Q: Which surface of the target does this binder cover?

A: It lies along exposed strand edges and across a largely hydrophobic helical face of a TIGR02453 family protein from Flavobacteriaceae. All structures and binding effects here are computed and would need experimental confirmation.

Q: The target sequence is: MAGGFFEPNKEDLFRIRKEFEIDASEIRKILNEKEFKKTFGNLLQTNAVKSAPKGFDKDHENIDLIKLKSFVVKRSYTNEEVLSEDFAETLVQHYKQLRLFFDYMSSVLTTDLNGVSLLDDL

The starting minibinder, 65 residues long, is: SVRIVLKDKNGYIVSAEDEDNTVVLIIDMDPDEIRKYGINLEAIISLLKQLSKELKKAFRALLNQ

Predicted structure:
């Protein structure tokens, strides 16, 4: 199971990076939660800028997150797992673990930097 | 190989691809669809259950060639 933001647009990517520049504590808490990390490991590192994006400090304490261009976790399943009678329940349980990550990333992209909802202002 | 894509009326997409004796399931979060519709927990759960059924059907068909 792979989930997250594979190719956020330029404006969304900037919003995510600004959030991590200001405060990365919540995303680190989610990613380091015991069952989440056992299931999914770490964020994929395959899509990142070399050093720092324009307008961000290469020596920032959260540069490991700020330099990413995508925000994705992944778990693969064997054919035996797929054919097991409990596979649908397994997928639901893994999705529930992933939901905290989805909800956090969704909240970042649906609020401004002060936490005010963008959905209510239309 | 196996490739399955399921999409609901709210734009949520789940897919599965077979790769080297493993299956990767993909839940695509499009920020524009999230802003338009929000996140629907039951819709994703329903798609995952349907995907499990379709994967089992596809693998059983391959074994019975």
């Amino acid at each position: 199971m792979a989930g997250g933001f594979f190719e956020p647009n330029k404006e969304d990517l900037f919003r995510i990076r600004k959030e991590f520049e200001i405060d990365a504590s919540e995303i680190r808490k989610i990613l380091n939660e015991k069952e989440f990390k056992k299931t999914f490991g770490n964020l994929l590192q395959t899509n990142a800028v070399k050093s720092a994006p324009k307008g961000f400090d290469k020596d920032h304490e959260n540069i490991d997150l700020i330099k990413l261009k995508s925000f994705v976790v992944k778990r693969s399943y064997t054919n035996e797992e797929v054919l097991s009678e409990d596979f649908a329940e397994t997928l639901v349980q893994h999705y529930k673990q992933l939901r905290l990550f989805f909800d956090y990333m969704s909240s970042v992209l649906t609020t401004d930097l002060n936490g005010v909802s963008l959905l209510d202002d239309l | 190989s196996v490739r399955i894509v399921l999409k609901d009326k709210n734009g949520y997409i789940v897919s599965a691809e077979d790769e080297d004796n493993t299956v990767v399931l993909i839940i695509d979060m499009d920020p524009d669809e999230i802003r338009k519709y929000g996140i629907n927990l039951e819709a994703i759960i329903s798609l995952l259950k349907q995907l499990s059924k379709e994967l089992k059907k596809a693998f059983r068909a391959l074994l019975n060639q």

Call the best design so far the parent, and compare each mutant with it. What would you expect from L41D in the binder?

A: Expect stronger binding, probably. Leu41, in the binder's second helix, rests against target Tyr95 and Arg99. Aspartate still touches Tyr95, hydrogen-bonds to it and forms a salt bridge with Arg99, suggesting that a negative charge suits this spot. This mutant becomes the parent.

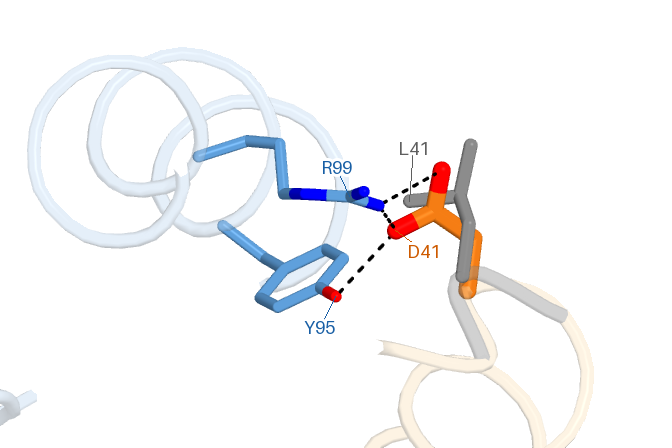
L41D beside target Tyr95 and Arg99, with the old side chain gray, the new one orange and target residues blue. Only one of the repeated predictions is pictured each time, with dashes for its possible hydrogen bonds; the text counts only contacts that most of the models share.

Q: Does D28F/D41E help or hurt?

A: Neither, by prediction, so the parent stays. Binder position 28 makes no lasting target contact either way. Glu41 loses the hydrogen bond to target Tyr95 but keeps the Arg99 salt bridge, hinting that the charge matters more.

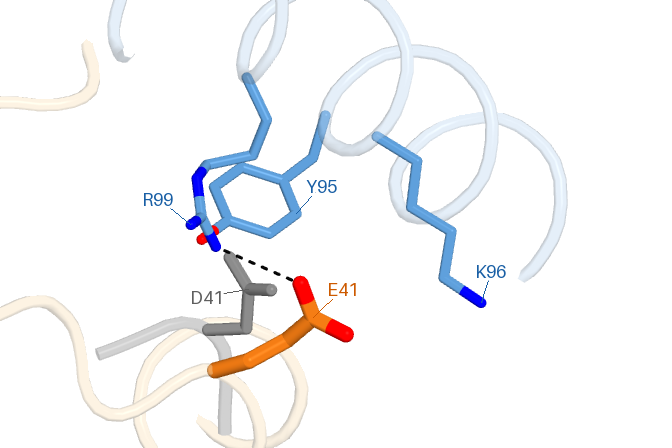
D41E with target Tyr95, Lys96 and Arg99.

Q: Does T22F/S52Y leave affinity intact?

A: No, predicted affinity drops. Phe22 lies against target Ser76 and Thr78, where threonine only grazes the surface. Tyr52, like serine, meets target Phe87 and Ala88, but contacts with Val82 and Val92 are lost elsewhere. Added bulk may unsettle the second helix, though neither mutation can be singled out.

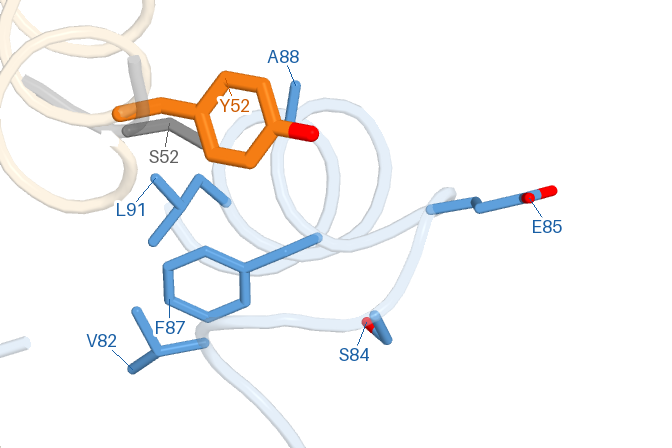
S52Y with target Val82, Phe87, Ala88 and Leu91.

Q: Would skipping V23Y mean missing a better binder?

A: No, it is predicted to bind about the same. In the binder's third strand, tyrosine gives up valine's contact with target Val82 but keeps the backbone hydrogen bond to Tyr77, which may be this position's main job.

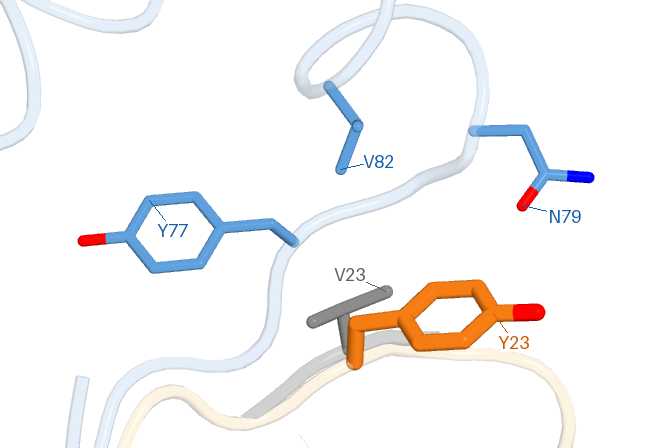
V23Y with target Tyr77, Asn79 and Val82.

Q: Is L25V/F59V an upgrade?

A: Yes, a predicted upgrade, and both mutations carry forward. Val25 retains leucine's contacts with target Ala2, Tyr77 and Leu91 and adds Met1. Val59, like phenylalanine, meets target Asn79, Val82 and Leu83. Smaller hydrophobic side chains may let the surfaces settle together, but the credit belongs to the pair.

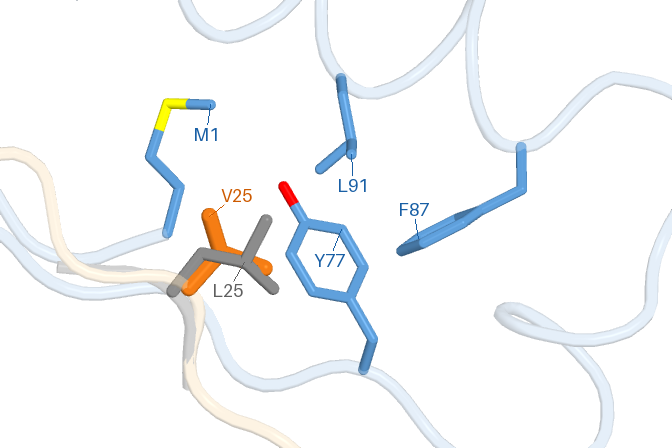
L25V with target Met1, Tyr77, Phe87 and Leu91.

Q: What would you expect from I45T?

A: Expect roughly unchanged binding. Threonine touches target Val92 and Tyr95 as isoleucine does, so a smaller, more polar branched residue seems tolerable. The parent keeps Ile45.

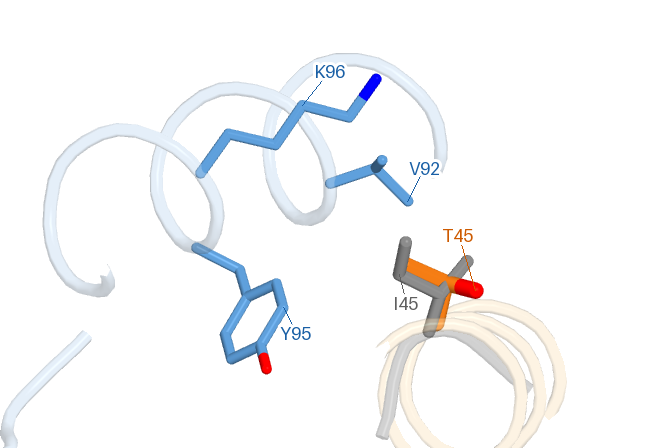
I45T with target Val92, Tyr95 and Lys96.

Q: Does L48K help or hurt?

A: It hurts predicted binding badly. Leu48, midway along the second helix, nestles among target Met1, Leu91 and Tyr95. Lysine abandons these for Val92, probably because burying a charge in that hydrophobic patch is costly. Leucine stays.

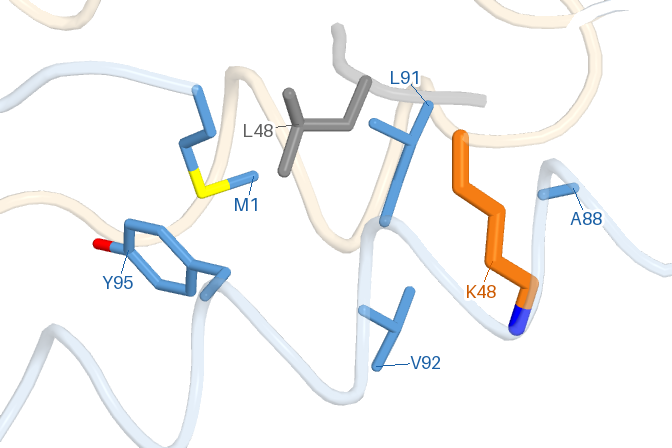
L48K with target Met1, Ala88, Leu91, Val92 and Tyr95.

Q: Does V23S/L48I leave affinity intact?

A: Yes, predicted affinity holds, and the parent stays. Ser23 loses target Val82 but preserves the backbone bond to Tyr77. Ile48 loses target Met1 yet still covers Leu91 and Tyr95, consistent with that patch needing a hydrophobic partner without requiring leucine's exact shape.

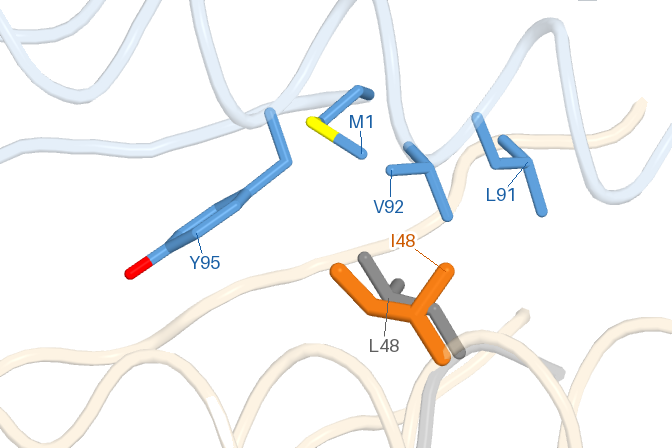
L48I with target Met1, Leu91, Val92 and Tyr95.

Q: Would skipping D18V/T22D mean missing a better binder?

A: Yes, it is predicted to bind better and becomes the parent. Binder position 18 has no stable target contact before or after. Asp22 turns threonine's simple contact with target Ser76 into a hydrogen bond, while the neighboring binder loop engages target Thr78 and Asn79. Either mutation could be responsible.

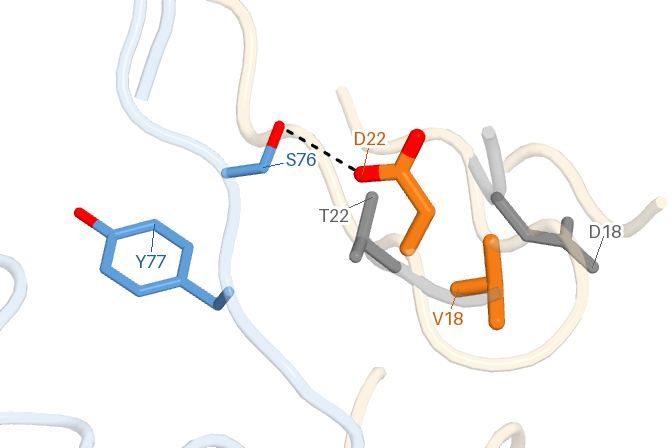
D18V/T22D with target Ser76 and Tyr77.

Q: Is I44F/K56H an upgrade?

A: No, more of a predicted sidegrade, and it is not kept. Phe44 takes isoleucine's place against target Tyr95. His56 touches only target Leu83, losing lysine's hydrogen bonds to the backbone of Val82, Leu83 and Ser84. Those bonds may add little, unless Phe44 compensates.

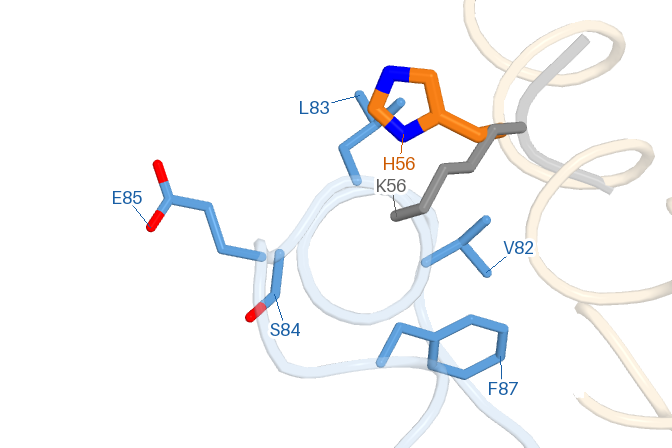
K56H with target Val82, Leu83, Ser84, Glu85 and Phe87.

Q: What would you expect from I44Q/S52D?

A: Expect much the same binding, so the parent stands. Gln44 still leans on target Tyr95, and Asp52 keeps target Ala88 while losing Phe87. Both sites appear to accept polar side chains.

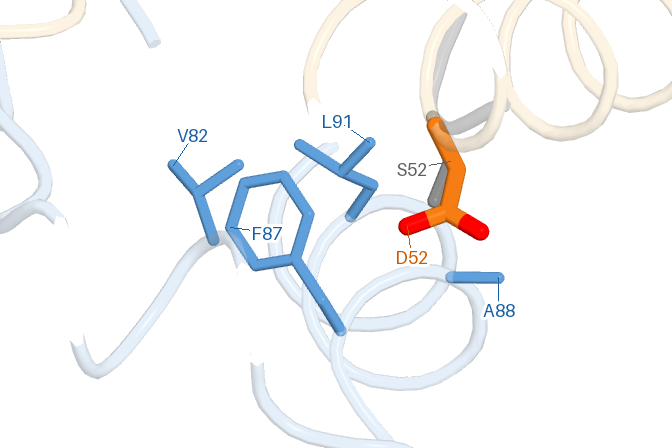
S52D with target Val82, Phe87, Ala88 and Leu91.

Q: Does I27V/M29L help or hurt?

A: Neither, as modelled. Val27 keeps the backbone bond to target Ala2 and the contacts with Met1, Tyr95 and Phe102. Leu29, like methionine, meets target Phe102. These conservative swaps seem to preserve the hydrophobic fit, and the parent is unchanged.

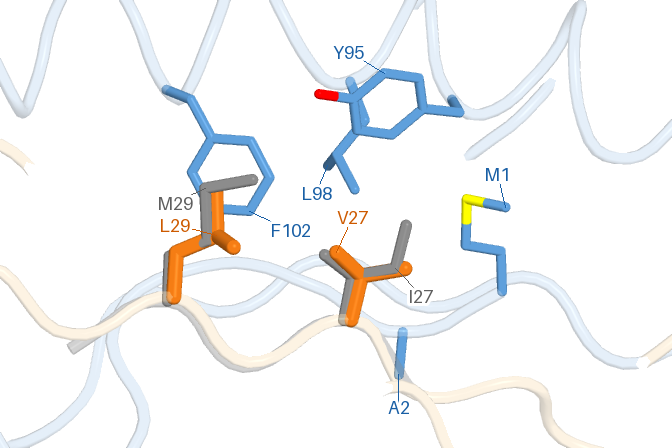
I27V/M29L with target Met1, Ala2, Tyr95, Leu98 and Phe102.

Q: Does D22S/V59I leave affinity intact?

A: Yes, computed affinity is intact, with no change of parent. Ile59 covers the same target residues as valine. Ser22 loses the hydrogen bond to target Ser76, which casts doubt on that bond alone explaining the gain from D18V/T22D.

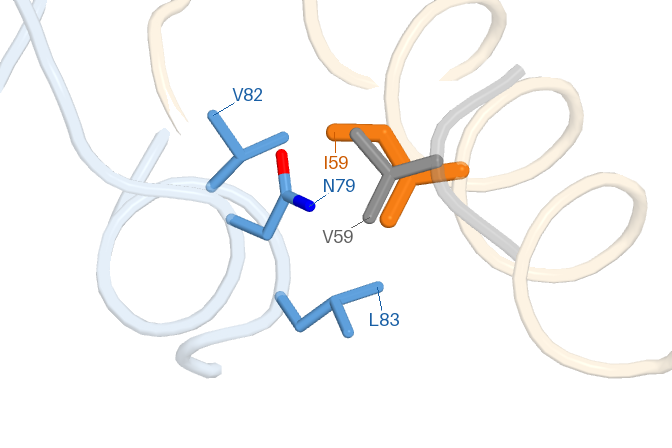
V59I with target Asn79, Val82 and Leu83.

Q: Would skipping I26L/I34V mean missing a better binder?

A: No, predicted binding is about the same. Leu26 stays against target Phe6, while Val34 trades target Phe5 and Ser106 for Phe102. That new contact may offset the losses here and nearby.

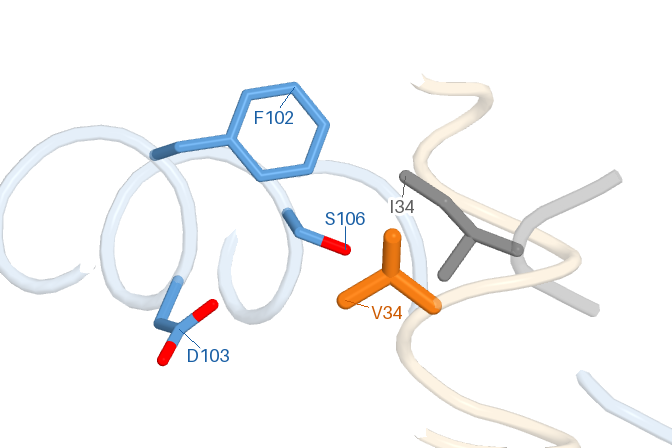
I34V with target Phe102, Asp103 and Ser106, the old binder laid onto the new pose.

Q: Is D20Y/D41Q an upgrade?

A: No, a large predicted downgrade. In the parent, Asp20 makes a backbone hydrogen bond with target Asn79, and Asp41 engages target Tyr95 and Arg99. The mutant cannot be placed reliably, so its contacts are unknown. Losing the salt bridge is a plausible cause, but so is adding tyrosine to the loop.

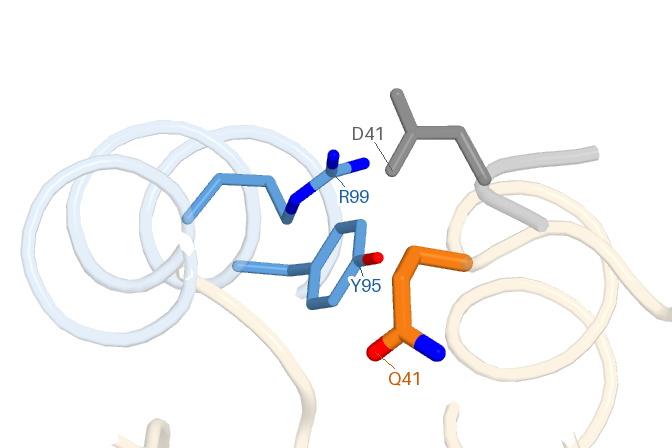
D41Q with target Tyr95 and Arg99, the mutant laid onto the parent's pose.

Q: What would you expect from V23Y/M29F?

A: Expect little change in binding, and the same parent. Phe29 keeps methionine's contact with target Phe102. Tyr23 holds the backbone bond and now reaches target Thr78 and Asn79, but the binder's loop lets go of those residues, so the changes may cancel.

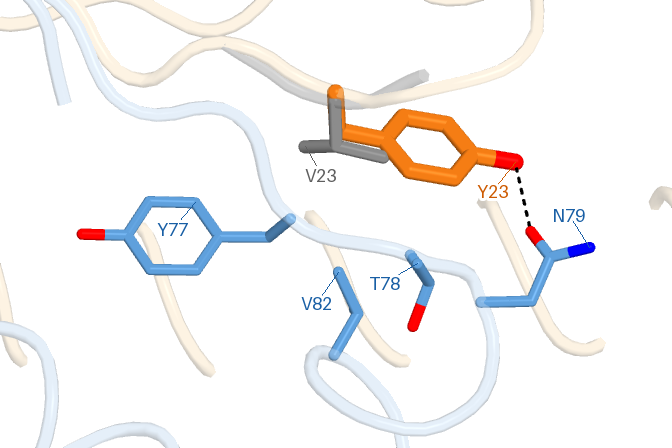
V23Y with target Tyr77, Thr78, Asn79 and Val82.

Q: Does D22T/K49R help or hurt?

A: Neither, by prediction, so it is set aside. Lys49 only brushes target Val92, whereas arginine forms a salt bridge with target Glu89. Thr22 loses the hydrogen bond to target Ser76. The effects may balance, or both may be small.

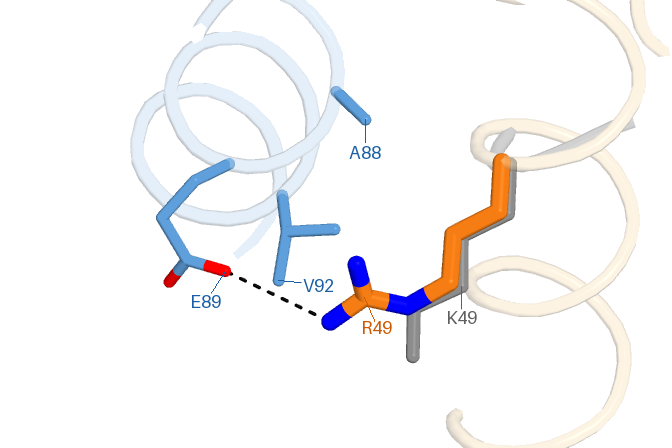
K49R with target Ala88, Glu89 and Val92.

Q: Does P31G/L51I leave affinity intact?

A: Predicted affinity actually rises greatly, making this the parent. In the binder's first helix, Gly31 largely gives up proline's contacts with target Phe5 and Leu109. Ile51 just grazes target Leu91, where leucine makes no lasting contact. Meanwhile, binder Ile27 and Asp28 gain hydrogen bonds to the backbone of target Gly4 and Phe6, respectively. Glycine's small size and flexibility may let the strand pairing extend, but its effect cannot be separated from that of L51I.

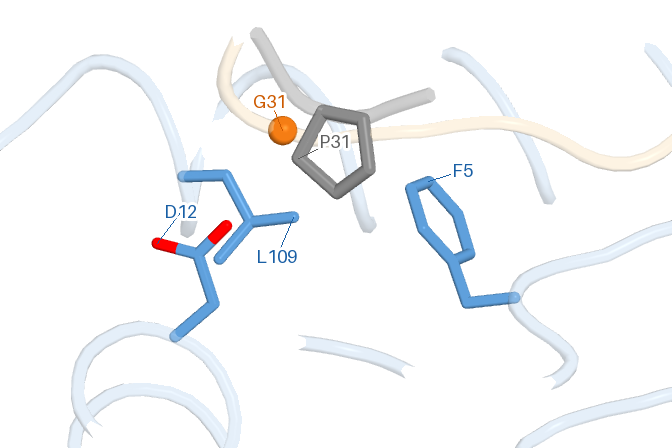
P31G with target Phe5, Asp12 and Leu109.

Q: Which design ranks best overall?

A: The one carrying D18V/T22D/L25V/P31G/L41D/L51I/F59V. It is predicted to bind far better than the start, and its interface is modelled with confidence. Its sequence is: SVRIVLKDKNGYIVSAEVEDNDVVVIIDMDGDEIRKYGINDEAIISLLKQISKELKKAVRALLNQ

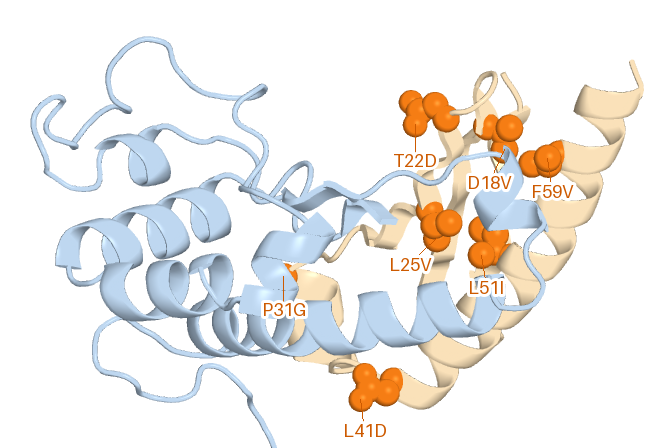
The final complex, with the target pale blue, the binder pale orange and side chains that differ from the start as orange spheres.

Q: What does this target want from a binder?

A: The predictions favor backbone pairing of binder residues 23, 25, 27 and 29 with target Tyr77, Ala2 and Gly4. Position 23 accepts varied side chains, while hydrophobic ones at 25, 26, 27 and 29 cover target Met1, Phe6, Leu91 and Phe102.

On the binder's second helix, they favor an acidic residue at 41 facing target Arg99, leucine or isoleucine at 48 against target Leu91 and Tyr95, and valine or isoleucine at 59 beside target Val82 and Leu83. Binder positions 44 and 45 are more forgiving. Glycine at 31 with isoleucine at 51 is favored as a pair, as is valine at 18 with aspartate at 22.

They argue against lysine at 48, the bulky combination of Phe22 and Tyr52, and replacing the aspartates at 20 and 41 with tyrosine and glutamine. Overall, they favor keeping the target's hydrophobic patch covered and placing charge where it has a partner.